# Substitutions in a minibinder against a TetR/AcrR family regulator

The target is a TetR/AcrR family transcriptional regulator from Cyanophyceae.

Target sequence: MPKIVDHDRYRRELLAQCLSLFAEQGFGAVTMRQIAGSLGVSTGTLYHYFPNKESIFVQLVEEYCNQDVPKFFAQAPIDATPEEKLRCVMAFFLANYQAFQQQLLIWIDYYQHCQYAGKDSNTVLQQFWQQTQQQLGAYLQWPPEQVDGLLIYLDGLLLQCLYGRSETDIARQIDAFCQLYRSR

Starting minibinder: MEELIKELEEKREKLRKAVKALRKVLDEAGGDDEDLIYAVYIPMIAHTETSQRISEAKFIQKKLQQ

Structure prediction before any mutation:
Amino acid sequence: MPKIVDHDRYRRELLAQCLSLFAEQGFGAVTMRQIAGSLGVSTGTLYHYFPNKESIFVQLVEEYCNQDVPKFFAQAPIDATPEEKLRCVMAFFLANYQAFQQQLLIWIDYYQHCQYAGKDSNTVLQQFWQQTQQQLGAYLQWPPEQVDGLLIYLDGLLLQCLYGRSETDIARQIDAFCQLYRSR
Amino acid sequence: MEELIKELEEKREKLRKAVKALRKVLDEAGGDDEDLIYAVYIPMIAHTETSQRISEAKFIQKKLQQ
Repeated sequence: MPKIVDHDRYRRELLAQCLSLFAEQGFGAVTMRQIAGSLGVSTGTLYHYFPNKESIFVQLVEEYCNQDVPKFFAQAPIDATPEEKLRCVMAFFLANYQAFQQQLLIWIDYYQHCQYAGKDSNTVLQQFWQQTQQQLGAYLQWPPEQVDGLLIYLDGLLLQCLYGRSETDIARQIDAFCQLYRSR
Repeated sequence: MEELIKELEEKREKLRKAVKALRKVLDEAGGDDEDLIYAVYIPMIAHTETSQRISEAKFIQKKLQQ
């Protein structure tokens, strides 16, 4: 009996597996043939969904923007003080800390790959940053510069793994950050 | 300026009510329905943008009164 295939759902399942593979082996280090082998699909199937390795990365970023960000805003408190809204953003960040950290490391690897290949790496990441800045700015009622400061700070928190800092250490830093905002 | 702020506040309240009603539908459907998530997300973003417009309009109004 032929399998009924929701191609969009299957594409998203393949993307999730690609994310894990890039986290384990590096974006630059794997080929499309190796990706197909690791995912247990033919190269023809993989190319049906993704013309090249770079398109996998672009679609991963788009999936985050089109699926994960709406999930936050669908649940975000609407009748909340500015401090409560900031704490909700930070709680969402901390709840997804490991996933965001994995994403950031892959994004850095992708960037380096594109620079070595002489390719433009920045378009999809700039669009991601601009959309996030705009939506968080409207939600927090912050000017763009203050949102940029927050996003830079969050990226810095994700990189604390380089210095052996635990998620518990990050949660403590977030609490201190939120208390400084309140005292202003 | 006062009329603009009042119109924006009325729009924001309508959007707040829409978000709360659609969020209830989403929760009753289990919270994972992608179409319903987007149905909540769109007016939620409009609410946040309207709130930003209100804050900007009030800032301008205060400056004009100085």

All structures and outcomes here are computational predictions, not measurements.

## Y41F, I45V, E49N

In the binder's second helix, Y41 lies against target P70, F73 and Q135 and hydrogen-bonds to Q135. Binder I45 contacts F73 and Q135, and E49 grazes target A138. The triple substitution is predicted to hurt binding badly. F41 keeps P70 and F73, but neither it nor V45 holds Q135, and binder Q52 leaves A138. Losing the tyrosine hydroxyl may matter, though this variant cannot isolate it.

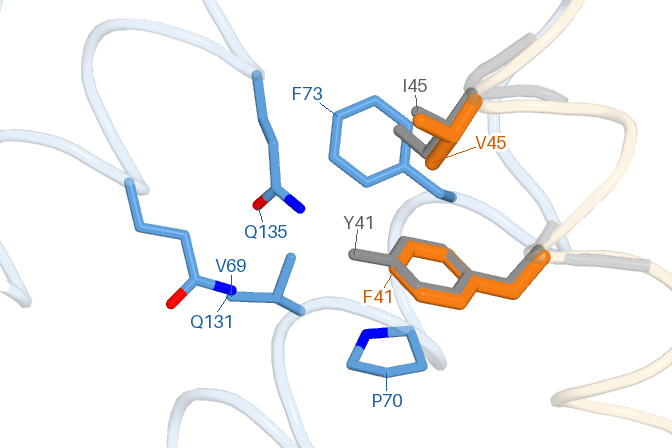
Y41F and I45V near target P70, F73 and Q135, with old side chains gray, new ones orange and target residues blue. These views use one predicted model apiece and draw its polar contacts as dashes; only those that persist from model to model count as bonds in the text.

## V19A, K20Y, R23G

On the binder's first helix, V19 touches target I78, K20 pairs with target D79, and R23 hydrogen-bonds to the target backbone at F73, A74 and A76. Against the running best, this variant is predicted to be a far poorer binder. It has no reliable placement, plausibly in part because glycine cannot replace arginine's hydrogen bonds.

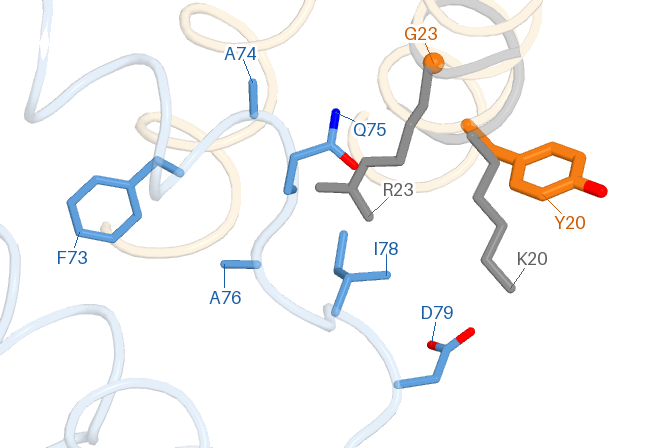
R23G and K20Y, overlaid on the earlier pose, near target F73 to A76, I78 and D79.

## Y41Q

Here only binder Y41 changes, exchanging the ring that covers target P70 and F73 for an amide. The computed consequence for complex formation is a large loss. The binder cannot be placed with confidence. Glutamine can still hydrogen-bond, so the site probably needs tyrosine's broad aromatic face or its reach.

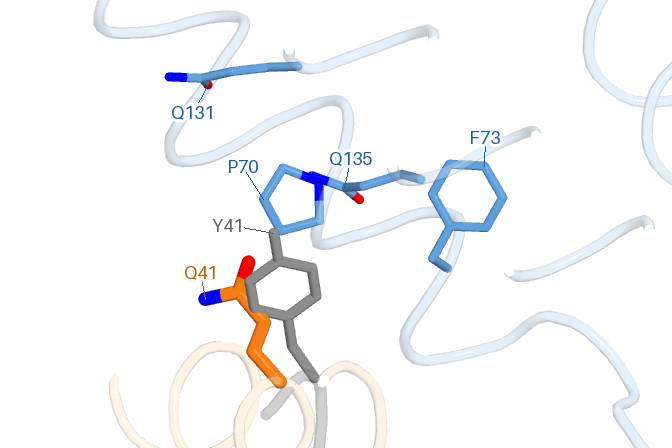
Y41Q with target P70, F73, Q131 and Q135.

## Y38S

Binder Y38 rests on target N66 and P70 and hydrogen-bonds to the N66 backbone. Given Y38S, the model would expect diminished binding. Serine makes no lasting contact, presumably being too short to reach the proline.

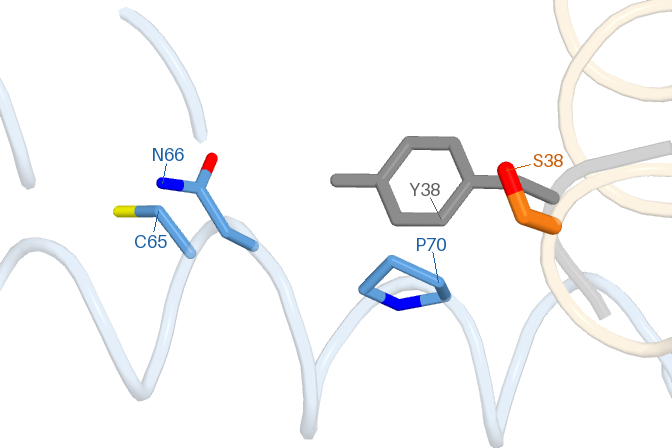
Y38S with target C65, N66 and P70.

## R23E, Y41F, S51E

Binder R23 bonds to the target backbone, Y41 bonds to target Q135, and S51 just brushes target Q141. These substitutions are predicted to weaken binding severely. No dependable pose emerges. Glutamate cannot donate hydrogen bonds to backbone carbonyls and phenylalanine lacks the hydroxyl, so either could contribute.

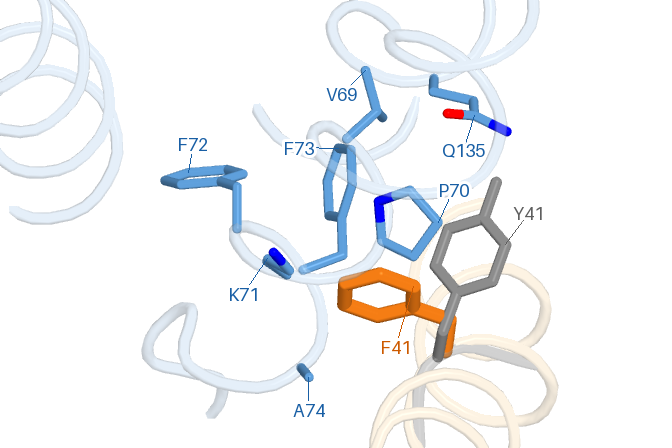
Y41F, overlaid on the earlier pose, near target P70, F73 and Q135.

## M44I

Binder M44 sits among target F73, A76, I78 and Y139. M44I is predicted to leave the binder far poorer than the running best. Isoleucine touches F73, A74 and I78 but misses A76 and Y139, while binder K20, Q52 and S55 lose their partners. Branching next to the backbone probably fits badly here and shifts the whole binder.

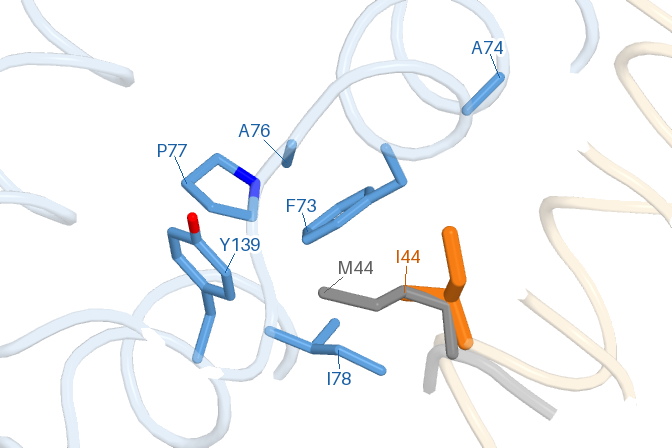
M44I with target F73, A74, A76, I78 and Y139.

## T48A

Binder T48 lies against target A138 and Y139. For complex formation, the prediction is a gain, and T48A joins the running best. Alanine keeps both contacts. A lone methyl may suit this close approach better than branched, polar threonine, and alanine also favors a helix.

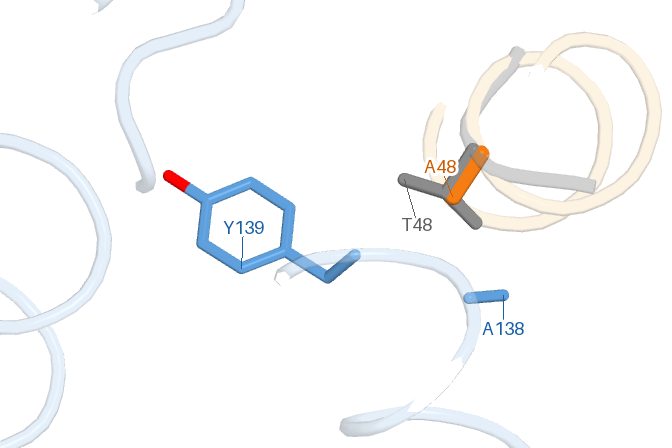
T48A with target A138 and Y139.

## E34K, I45Y, H47Y

Binder E34 forms a salt bridge with target R12, I45 contacts target F73 and Q135, and H47 leans on target I78. With these substitutions, the model would expect greatly diminished binding. The tyrosines keep their predecessors' partners, but K34 puts a positive charge near R12, and binder A48 loses target Y139. Repulsion, added bulk or both could be responsible.

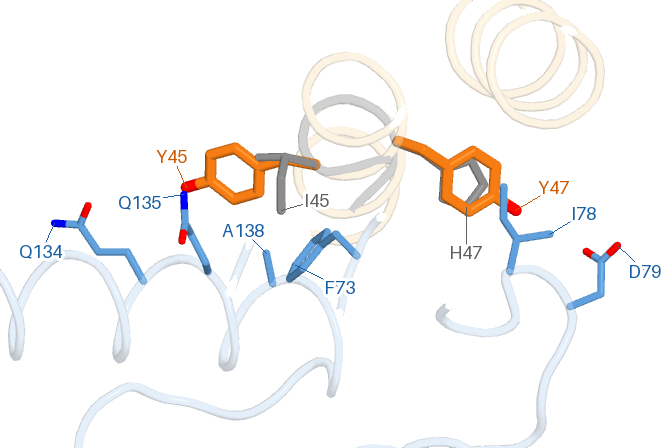
I45Y and H47Y with target F73, I78 and Q135.

## E34L, I37L, M44L

Binder E34 pairs with target R12, I37 covers target P70 and K71, and M44 occupies the patch between target F73 and I78. Placing leucine at all three is predicted to hurt binding greatly. The model finds no convincing arrangement, leaving no contacts to explain why. Keeping positions 37 and 44 hydrophobic does not appear sufficient here.

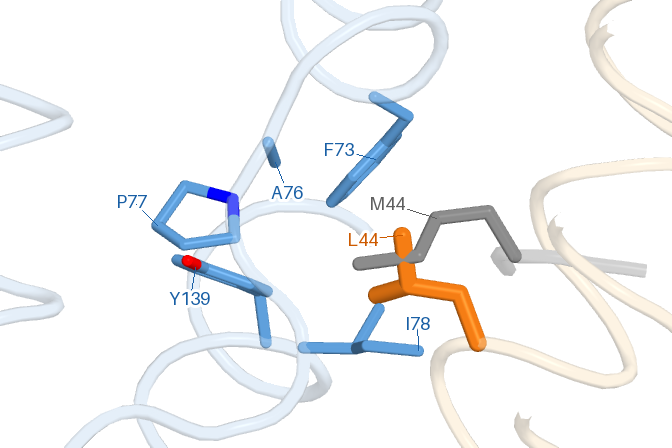
M44L with target F73, A76, I78 and Y139.

## R53K

Binder R53, on the second helix, has no persistent contact with the target. R53K is predicted to leave binding about level with the running best, and is not carried forward. Lysine keeps the charge and likewise stays clear of the target.

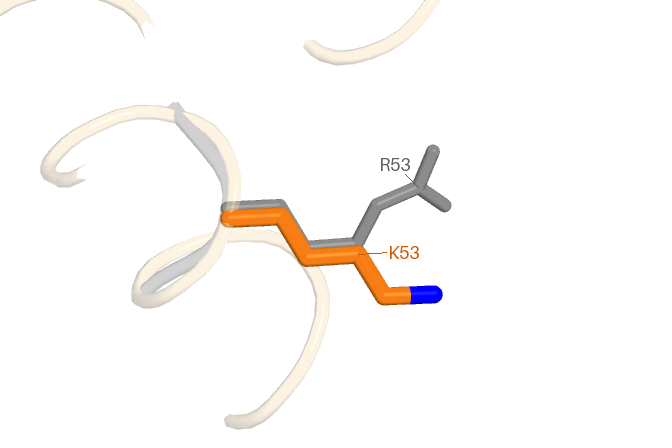
R53K, with no target residue close enough to draw.

## V40F

Binder V40 touches target A74. The computed effect of V40F on complex formation is a large loss. The ring adds contact with target F73, yet binder A48 comes away from target Y139. Bulk here probably props the helix off the surface, so an extra contact need not mean a better fit.

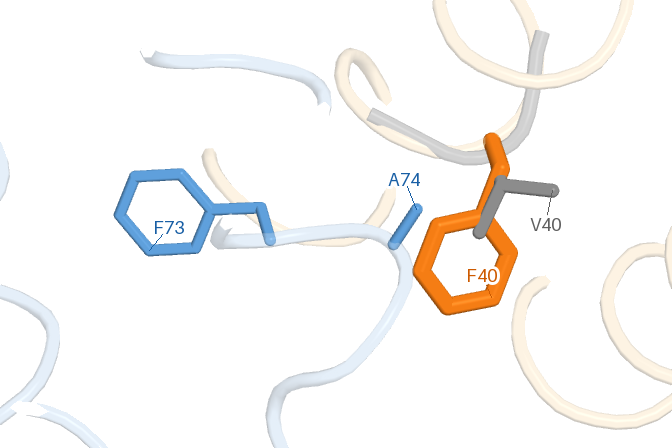
V40F with target F73 and A74.

## S51A

Binder S51 makes only glancing contact with target Q141. Given S51A, the model would expect essentially unaltered binding, so the serine stays. Alanine grazes Q141 too, suggesting that the hydroxyl contributes little.

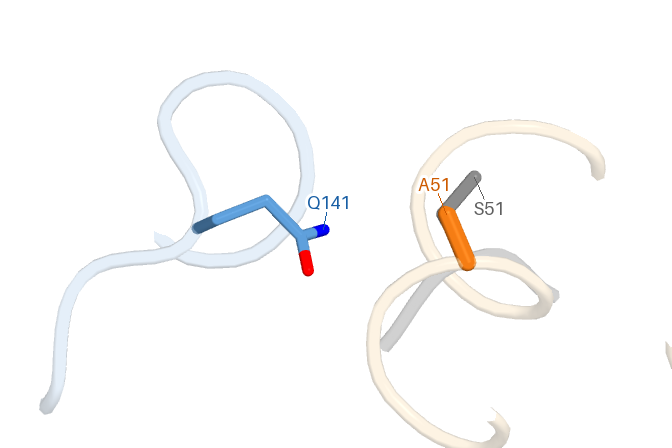
S51A with target Q141.

## K20L, M44H, I45V

Binder K20 pairs with target D79, M44 contacts target F73, A76, I78 and Y139, and I45 meets F73 and Q135. Together these substitutions are predicted to help binding, and all three enter the running best. H44 gives up Y139 but keeps the other partners and hydrogen-bonds to the F73 backbone. V45 holds both its contacts this time, L20 trades the salt bridge for a light touch on I78, and binder Y41 gains target V69. The new hydrogen bond is an attractive explanation, but no variant tests M44H alone.

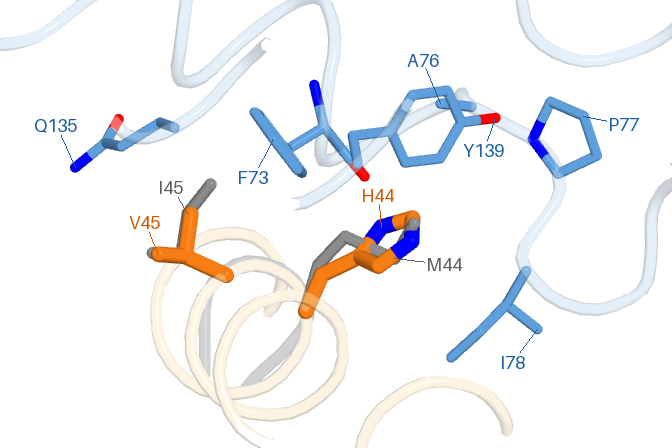
M44H and I45V with target F73, A76, I78, Q135 and Y139.

## E34A

This substitution removes the carboxylate of binder E34, which pairs with target R12. The variant is predicted to bind about as well as the running best, which keeps E34. Alanine makes no stable contact, so the salt bridge appears dispensable, perhaps because water competes for both charges.

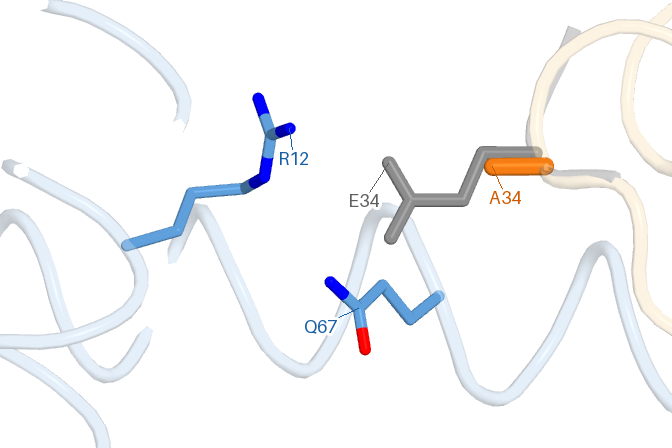
E34A with target R12 and Q67.

## I37E, H44F, H47F

Binder I37 now contacts target P70, K71 and A74, H44 bonds to the target F73 backbone, and H47 rests on target I78. The modelled consequence for complex formation is a large loss. Binder E37 and D32 form salt bridges with K71, but E37 lets go of P70. F44 reaches target Y139 without the backbone hydrogen bond, F47 stays on I78, and binder A48 loses Y139. The new charge pairs seem unable to repay these losses.

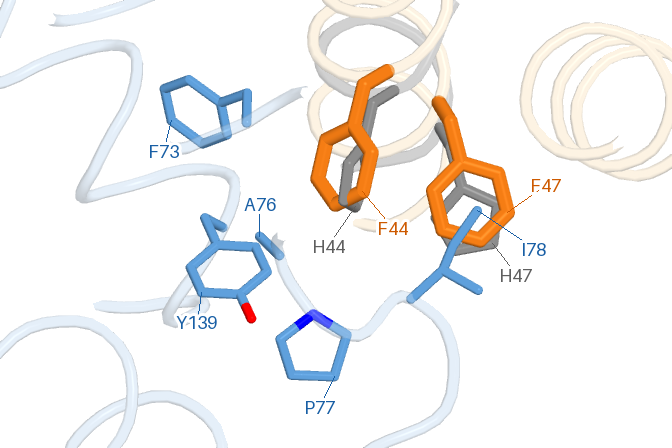
H44F and H47F with target F73, A76, I78 and Y139.

## R16Y, R23Q, A48V

Binder R16 lies along target I78 and D79, forming a salt bridge with the latter. Binder R23 bonds to the target backbone at F73, A74 and A76, and A48 meets target A138 and Y139. With these substitutions, the model would expect sharply diminished binding. Y16 loses the salt bridge, Q23 loses the F73 bond, and V48 keeps its neighbors but restores a branched side chain. Binder E34, V45 and S55 also lose contacts, suggesting a shifted fit that cannot be assigned to one substitution.

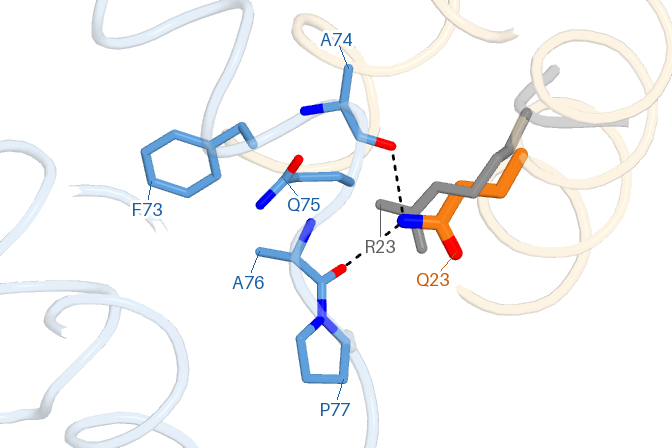
R23Q with target F73, A74, Q75 and A76.

## The final design

The overall best carries K20L, M44H, I45V and T48A. It is predicted to bind far better than the starting design, with a confidently modelled interface.

Final sequence: MEELIKELEEKREKLRKAVLALRKVLDEAGGDDEDLIYAVYIPHVAHAETSQRISEAKFIQKKLQQ

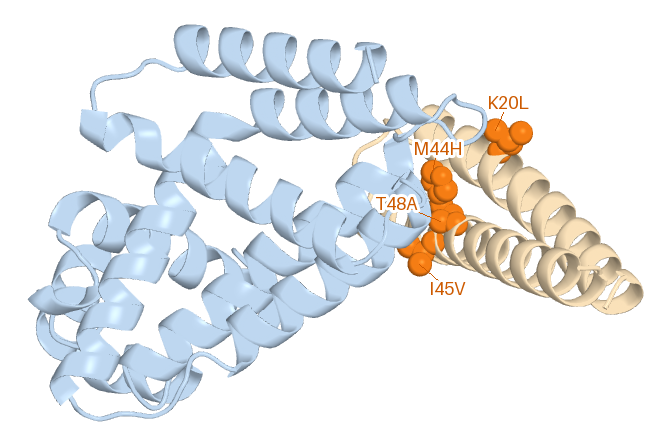
The final complex, with the target pale blue, the binder pale orange and the substituted side chains as orange spheres.

## What this target wants

The predictions favor a binder helix fitted closely over target P70, F73, I78 and the stretch from Q135 to Y139. They favor tyrosine at binder position 41, covering P70 and F73 and hydrogen-bonding to Q131 and Q135, with another ring at 38 against P70. Small side chains suit the close approaches: valine at 40 and alanine at 48.

Support for the other choices comes from combined substitutions and is less certain. The model favors histidine at 44 and arginine at 23 to bond with the target backbone, arginine at 16 opposite target D79, and aliphatic residues at 37 and 45.

The salt bridges from binder positions 20 and 34 appear expendable, and conservative substitutions at 51 and 53 make little predicted difference. The predictions argue against glutamine at 41, serine at 38, a bulky ring at 40 and isoleucine at 44, and more tentatively against branching at 48 or a positive charge facing target R12.